Engineer: The target is the ribonuclease P protein component from Eubacteriales: MSKVLTLKKRKNFRQVYKYGFFVSNRLLVLYFLKNKENKKGHFGFVVSKKVGKAVVRNRLRRLLKEVCRLNEAIFPKDYNIVILARKGAAKESYHSLKMCLLKLSKNAQEKGGFNVN
The starting design is an 82-residue minibinder: NKIEEEEEREVEEQVEKNFERNLKAGMRGYSEEDGKPLTDEEMIRVLREDGKIILLGEFDFDGEEDTEEDKEIARRRRLLRQ

Folding the sequences together gives this model.
């Protein structure tokens, strides 16, 4: 797929948090919930207002979206995924965020028992 | 005051549910430095911090909107910020 689908309502973010499982590190937290209503999962990107000013938050959100768009294969297809950024992520580069997401996704797959296709 | 107290109780209730669900599924996250499972306290701390953000709506959201109402609300907010 050439486009990443995104969660469109706050309710969808809450569902992934409420009913999903998670992995985390210093920079990011990933929440995963198998998507029952849609064959292809959607992404949600959360950057708290406490991370910084709007320019910083918008840049970080755009970077995370771009990483996921260009690297969909590292995530399971049938899951809705919410990616939450910690304060430490604000200054990170594209490559750093990509490596972080790759490690978190591998950890979730190995420990959660699901496969990326 | 009562609204704030109810919101805090709701967040804590959901944190406890999430914690138990993740434990039953064998999902413990991992530490930042070496990939080891998070301790119980670390898991609860992550869930509590994130619950305050996600459940209470304390984050920017400009994804694709599902309804014309959501689009209208976003347009109005943009105008009020001028």
């Amino acid at each position: 797929m050439s486009k990443v689908l995104t969660l469109k309502k706050r309710k969808n973010f809450r569902q992934v948090y409420k009913y999903g499982f998670f992995v985390s590190n210093r920079l990011l937290v990933l929440y995963f919930l198998k998507n029952k209503e849609n064959k292809k999962g959607h992404f949600g990107f959360v950057v708290s207002k406490k991370v910084g000013k709007a320019v910083v938050r918008n840049r970080l959100r755009r970077l995370l979206k771009e990483v996921c768009r260009l690297n969909e294969a590292i995530f399971p297809k049938d899951y809705n995924i919410v990616i939450l950024a910690r304060k430490g992520a604000a200054k990170e580069s594209y490559h750093s965020l990509k490596m972080c997401l790759l490690k978190l996704s591998k950890n979730a797959q190995e420990k959660g028992g699901f496969n990326v296709n | 005051n009562k609204i704030e107290e109810e919101e805090e109780r709701e967040v804590e209730e959901q944190v406890e549910k999430n914690f138990e669900r993740n434990l039953k599924a064998g999902m413990r996250g991992y530490s930042e430095e070496d990939g080891k499972p998070l301790t119980d306290e670390e898991m609860i701390r992550v869930l509590r911090e994130d619950g305050k953000i996600i459940l209470l709506g304390e984050f920017d959201f400009d994804g694709e909107e599902d309804t014309e109402e959501d689009k209208e609300i976003a347009r109005r907010r943009r105008l009020l910020r001028q």
How does it sit?

Analyst: Its first helix lies along target Y17 to F22, its second covers target Y17, F22, Y31 and L84, and the following loop reaches target K8 to F13. All structures and binding outcomes here are computed, not measured.

Engineer: Binder V46 packs on target F22 and V29, and binder E64 on target K8. Would V46->A with E64->G mature affinity?

Analyst: No, predicted affinity erodes sharply, and no reliable pose emerges. Alanine may leave a hydrophobic gap, though glycine could also unsettle the loop.

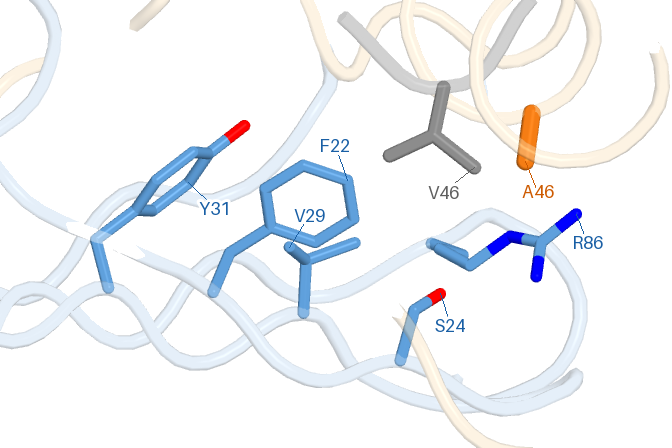
V46->A near target F22 and V29, with the old side chain gray, the new one orange and target residues blue. Here and below, any dashes link polar atoms that lie close in one sampled model; the text follows the consensus of the predictions, so the two can differ.

Engineer: Binder L55 rests on target R14, Y17 and K18, while binder E65 grazes target K8. Is the variant with L55->Q and E65->Q a better binder than the parent sequence?

Analyst: No, it's predicted to be poorer. Binder Q55 keeps only target Y17, and Q65 has no lasting contact. Glutamine may cover this patch less well than leucine.

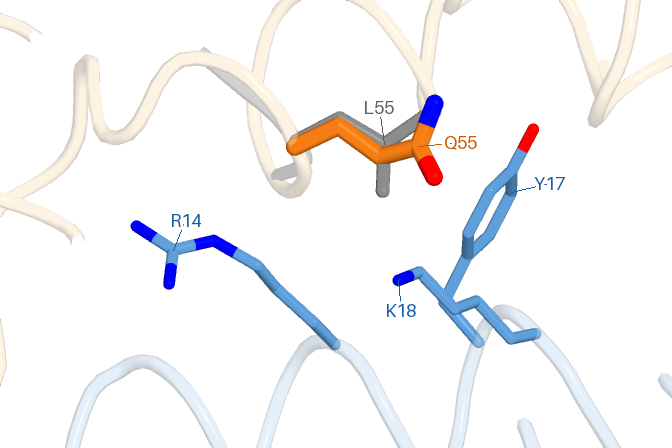
L55->Q near target R14, Y17 and K18.

Engineer: Binder L38 brushes target F22 and S24, and binder I54 sits against target F13, R14, Y17 and L84. Tell me whether L38->V with I54->Q affects binding.

Analyst: It seems to: predicted binding weakens greatly, with no dependable pose. I suspect the polar glutamine in a largely hydrophobic site, but neither substitution appears alone.

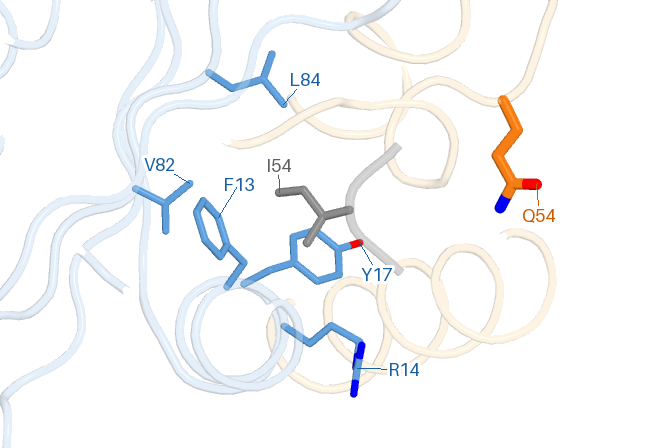
I54->Q, overlaid on the parent pose, near target F13, Y17 and L84.

Engineer: Binder R21 hydrogen-bonds to target K18's backbone and touches target Y19; binder E33 salt-bridges target R26. Does R21->T with E33->R tighten or loosen the modelled complex?

Analyst: It loosens it. Neither new residue holds a contact, and binder N22 lets go of target F21 and F22. Threonine probably lacks the reach, and arginine cannot pair with another arginine.

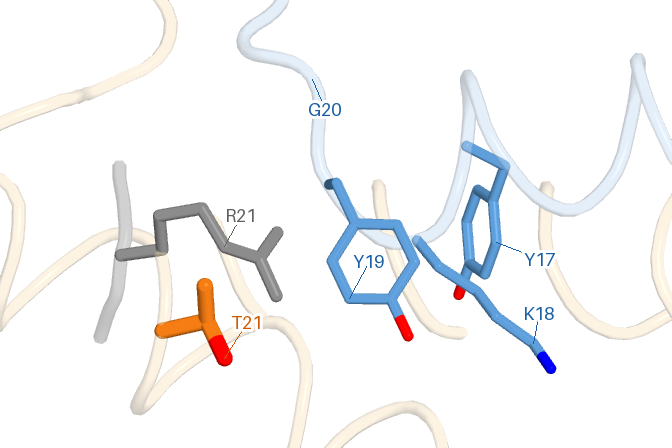
R21->T near target K18 and Y19.

Engineer: Binder E32 touches target N25, and L55 covers target R14, Y17 and K18. Is E32->Q with L55->W affinity-maturing?

Analyst: No, computed affinity falls. Both keep their partners, and binder W55 adds a backbone hydrogen bond to target R14, so the contacts don't explain the loss.

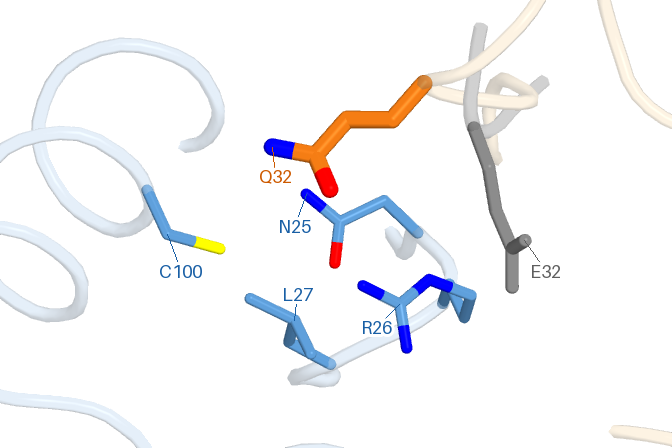
E32->Q near target N25 and R26.

Engineer: Binder N22 touches target F21 and F22, hydrogen-bonding to F22's backbone. Binder L47 packs on target F22 and Y31, its backbone bonded to target Y17. Does N22->G with L47->I make a better binder?

Analyst: No, a poorer one is predicted. Binder G22 loses those contacts, and I47 trades packing on target Y31 for Y17. Glycine lacks asparagine's amide side chain and may also destabilize the helix.

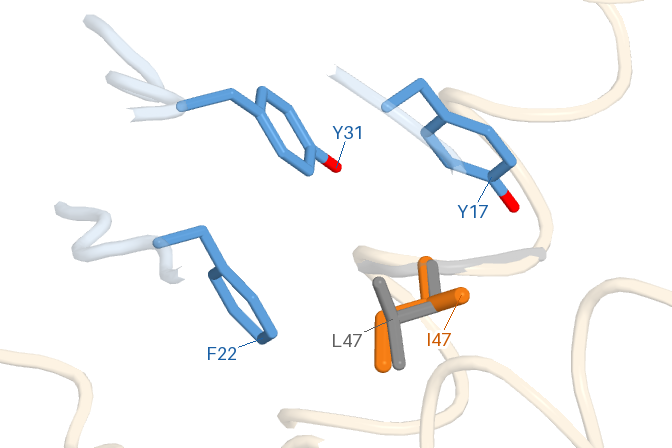
L47->I near target Y17, F22 and Y31.

Engineer: Binder Q14 lies against target Y17 and K18, and N22 against target F21 and F22. Does Q14->D with N22->V affect binding?

Analyst: Apparently so: modelled binding weakens. Both positions disengage, and binder D50 loses target Y31. Like glycine, valine cannot supply asparagine's side-chain hydrogen bond, which may contribute.

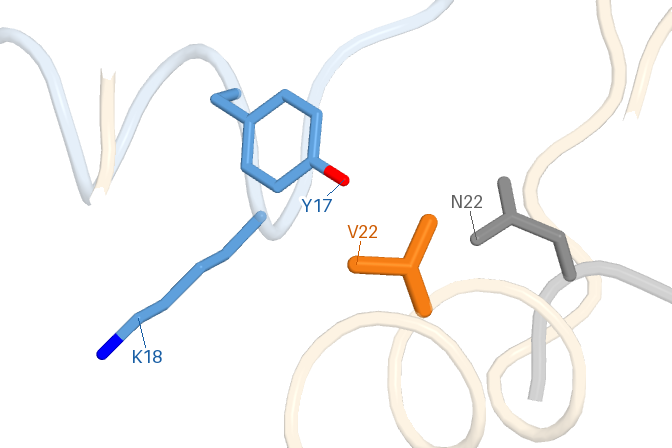
N22->V, with the parent binder overlaid on the new pose, near target Y17 and K18.

Engineer: Binder M43 touches target F22, and binder F61 nestles against target K8, K9, R10 and F13. Does M43->L with F61->Q tighten or loosen the complex?

Analyst: It loosens it severely in the model, leaving no trustworthy pose. The ring at binder 61 plausibly matters, since aromatics suit phenylalanine and the long stems of basic residues, but M43->L may share the blame.

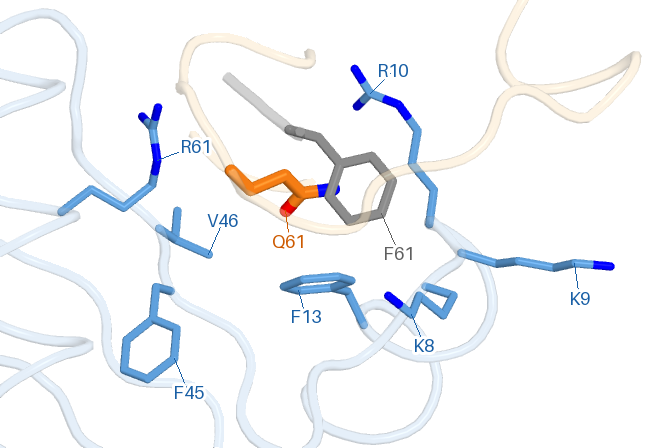
F61->Q near target K8, K9, R10 and F13.

Engineer: Binder E32 contacts target N25, while binder P37 has no regular partner. Would E32->R with P37->D mature affinity?

Analyst: No, predicted affinity drops steeply, and the pose is uncertain. Arginine near target R26 could be repelled, or losing proline could relax the loop.

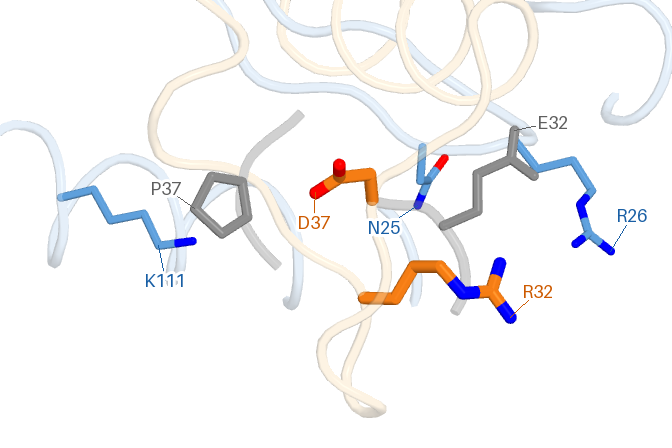
E32->R and P37->D, overlaid on the parent pose, near target N25, R26 and K111.

Engineer: Binder D50 hydrogen-bonds to target Y31, packs on Y31 and L84, and salt-bridges R86. Binder F61 meets target K8 to R10 and F13. Is the variant with D50->S and F61->Y a better binder?

Analyst: Yes, it's predicted to be better, and becomes the parent sequence. Binder S50 gives up the salt bridge but keeps the hydrogen bond and packs on target Y17 and Y31. Binder Y61 retains phenylalanine's partners. A small, neutral residue may sit more comfortably between the tyrosines, though the credit can't be divided.

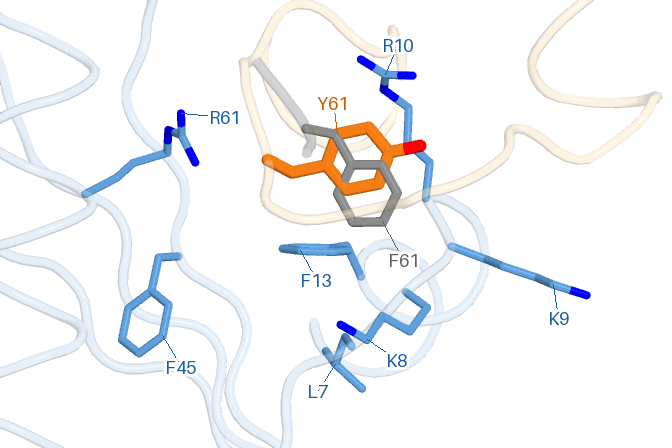
F61->Y near target K8, K9, R10 and F13.

Engineer: Binder E49 salt-bridges target R86, and binder G51 just reaches target Y17. Tell me whether E49->L with G51->T affects binding.

Analyst: It seems to: computed binding weakens. Binder T51 gains a hydrogen bond to target Y17, but L49 only skims target L84 and R86. The lost charge pair may outweigh that gain.

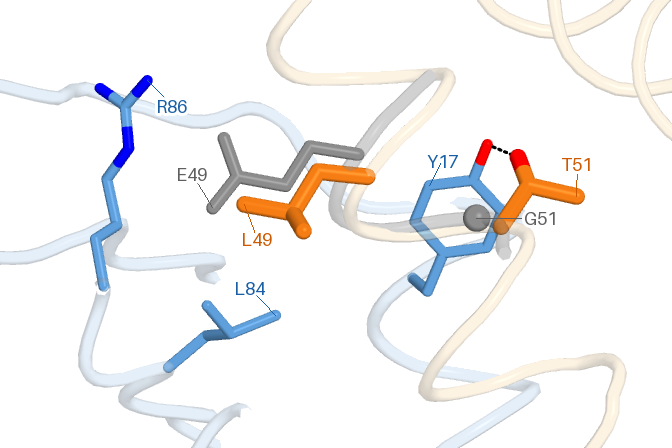
E49->L and G51->T near target Y17, L84 and R86.

Engineer: Binder Y30 now hydrogen-bonds with target S24 and N25 and packs on K103, L104 and N107. Binder L55 still covers target R14, Y17 and K18. Does Y30->D with L55->F tighten or loosen the complex?

Analyst: The modelled complex loosens drastically, with no credible pose. Aspartate probably cannot replace tyrosine's broad packing, but phenylalanine could hurt too.

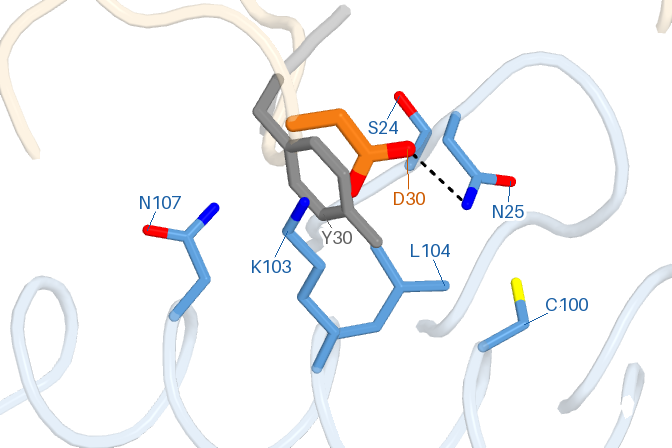
Y30->D near target N25, K103, L104 and N107.

Engineer: Binder E49 pairs with target R86. Binder F59 packs on target R10, F13 and V46, its backbone bonded to R10. Is E49->F with F59->K affinity-maturing?

Analyst: No, predicted affinity erodes. Binder F49 finds target S48 and L84 but forfeits the salt bridge, and K59 merely grazes target K49. Lysine likely suits neither the hydrophobic patch nor its basic surroundings.

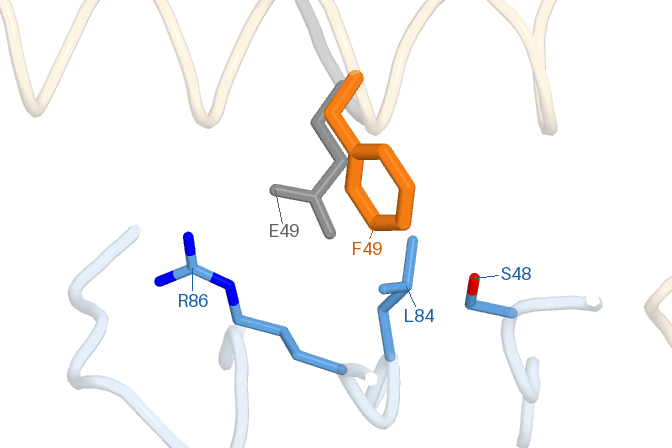
E49->F near target S48, L84 and R86.

Engineer: Binder R21 now bonds to the target backbone from K18 to G20, and S50 sits against target Y17 and Y31. Does R21->Y with S50->Q give a better binder?

Analyst: No, a far poorer one is predicted. Binder Y21 touches target Y19 and G20 without those hydrogen bonds. Binder Q50 packs on target V29, Y31 and L84 but loses Y17 and the bond to Y31. The missing polar anchors may explain it.

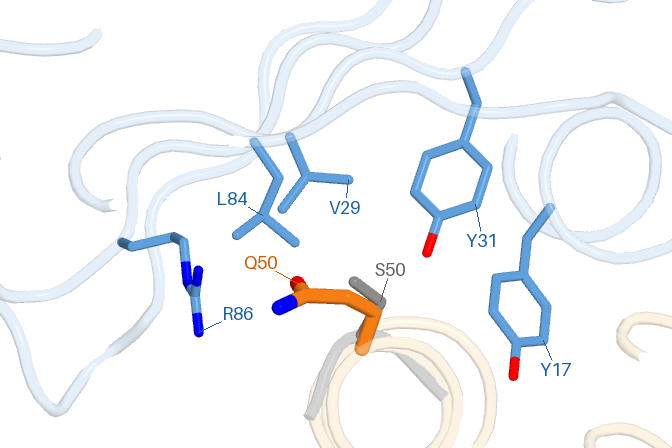
S50->Q near target Y17, V29, Y31 and L84.

Engineer: Binder D66 salt-bridges target R10, and L55 lies on target R14, Y17 and K18. Does L55->F with D66->W affect binding?

Analyst: Evidently: predicted binding weakens greatly. The pose shifts, and neither new residue stays in contact. Every replacement of binder L55 accompanies a loss, suggesting leucine fits best, although each has a companion substitution.

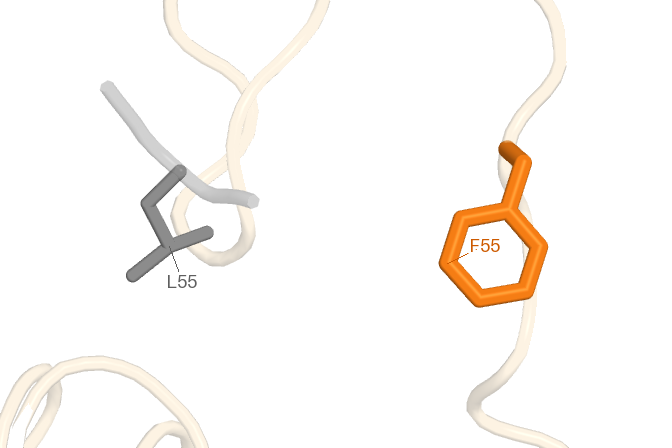
L55->F, with the parent binder overlaid on the new pose and no target residue close enough to draw.

Engineer: Binder E32 now hydrogen-bonds to target N25. Binder L47 packs on target F22 and Y31 and bonds to Y17. Does E32->K with L47->F tighten or loosen the complex?

Analyst: In the model, it loosens. Binder K32 leaves target N25 for L27, E92 and S96, while F47 keeps its partners. Binder V46 loses target S24, so the larger ring may nudge its neighbours, but the cause is unclear.

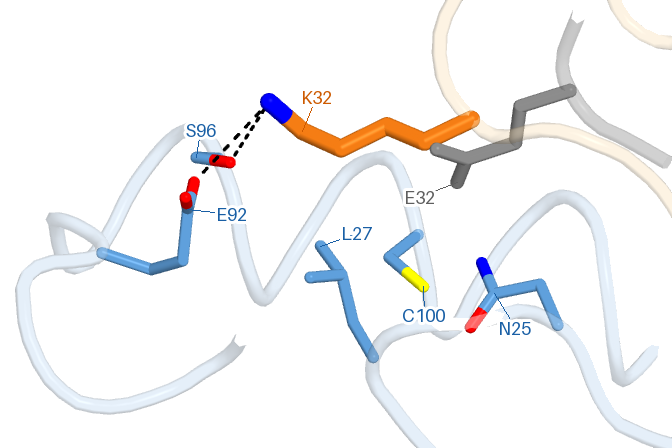
E32->K near target N25, L27, E92 and S96.

Engineer: Binder G29 lightly touches target V23, S24 and N107, and F59 packs on target R10, F13 and V46. Would G29->H with F59->M mature affinity?

Analyst: No, computed affinity falls sharply. Binder H29 engages target F21 and F22 instead, and M59 keeps phenylalanine's packing partners. The loop may need glycine's flexibility, though the contacts alone don't account for so large a drop.

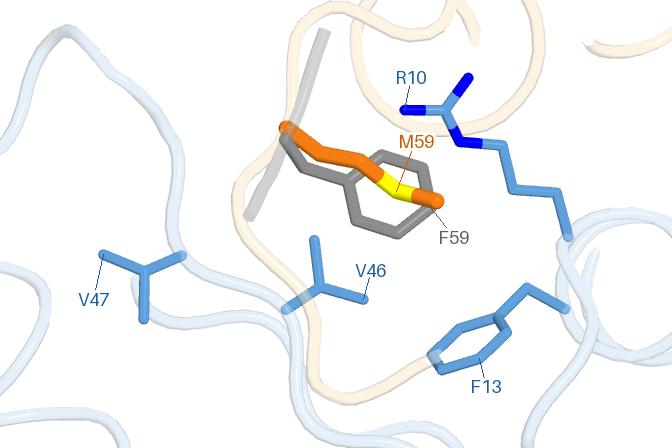
F59->M near target R10, F13 and V46.

Engineer: In the third helix, binder D70 touches target R10 and salt-bridges R14, which binder I73 grazes. Is the variant with D70->W and I73->K a better binder?

Analyst: Yes, it's predicted to be better, and both substitutions are kept. Binder W70 packs on target R10 without the salt bridge, and K73 has no stable contact. The first helix resettles, with binder V11 on target K18, Q14 on Y19 and V15 on Y17. Tryptophan against arginine may help, as may that rearrangement; neither substitution is isolated.

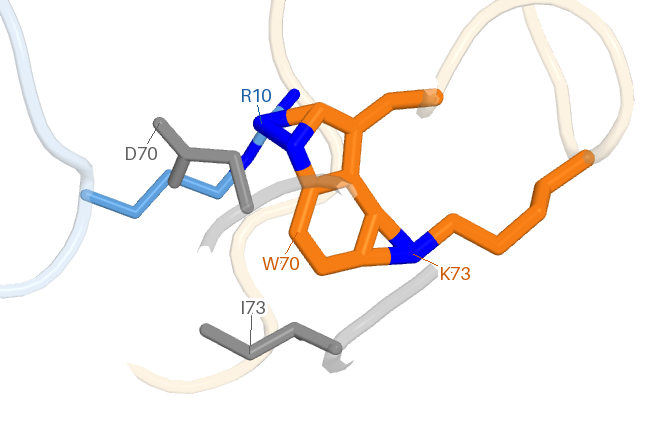
D70->W and I73->K, with the parent binder overlaid on the new pose, near target R10.

Engineer: Which design is best overall?

Analyst: That one, carrying D50->S, F61->Y, D70->W and I73->K. Its interface is confidently modelled, and its predicted binding far exceeds the starting design's.
Its sequence is: NKIEEEEEREVEEQVEKNFERNLKAGMRGYSEEDGKPLTDEEMIRVLRESGKIILLGEFDYDGEEDTEEWKEKARRRRLLRQ

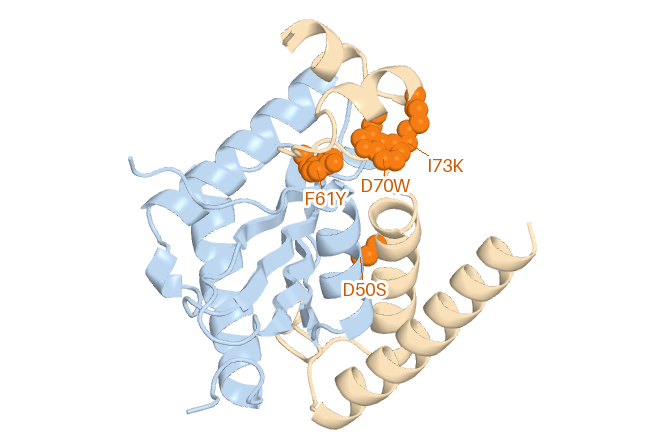
The final complex, with the target pale blue, the binder pale orange and side chains that differ from the start as orange spheres.

Engineer: What does this target want from a binder?

Analyst: The predictions favor aliphatic side chains at binder V46, L47, I54 and L55, covering target F13, Y17, F22 and V29, with a small hydroxyl at binder 50 for target Y31. They favor aromatics at binder 59, 61 and perhaps 70, around target R10 and F13, and binder Y30 against target K103 and L104. Polar anchors complete the interface: binder R21 and N22 to the target backbone, E32 to target N25, and E49 to target R86.

Because the substitutions come in pairs, each preference is an inference. The predictions argue against shrinking the hydrophobic core or making it polar, enlarging binder 29, 47 or 55, putting positive charge at binder 32, 33 or 59, and trading polar anchors for extra packing.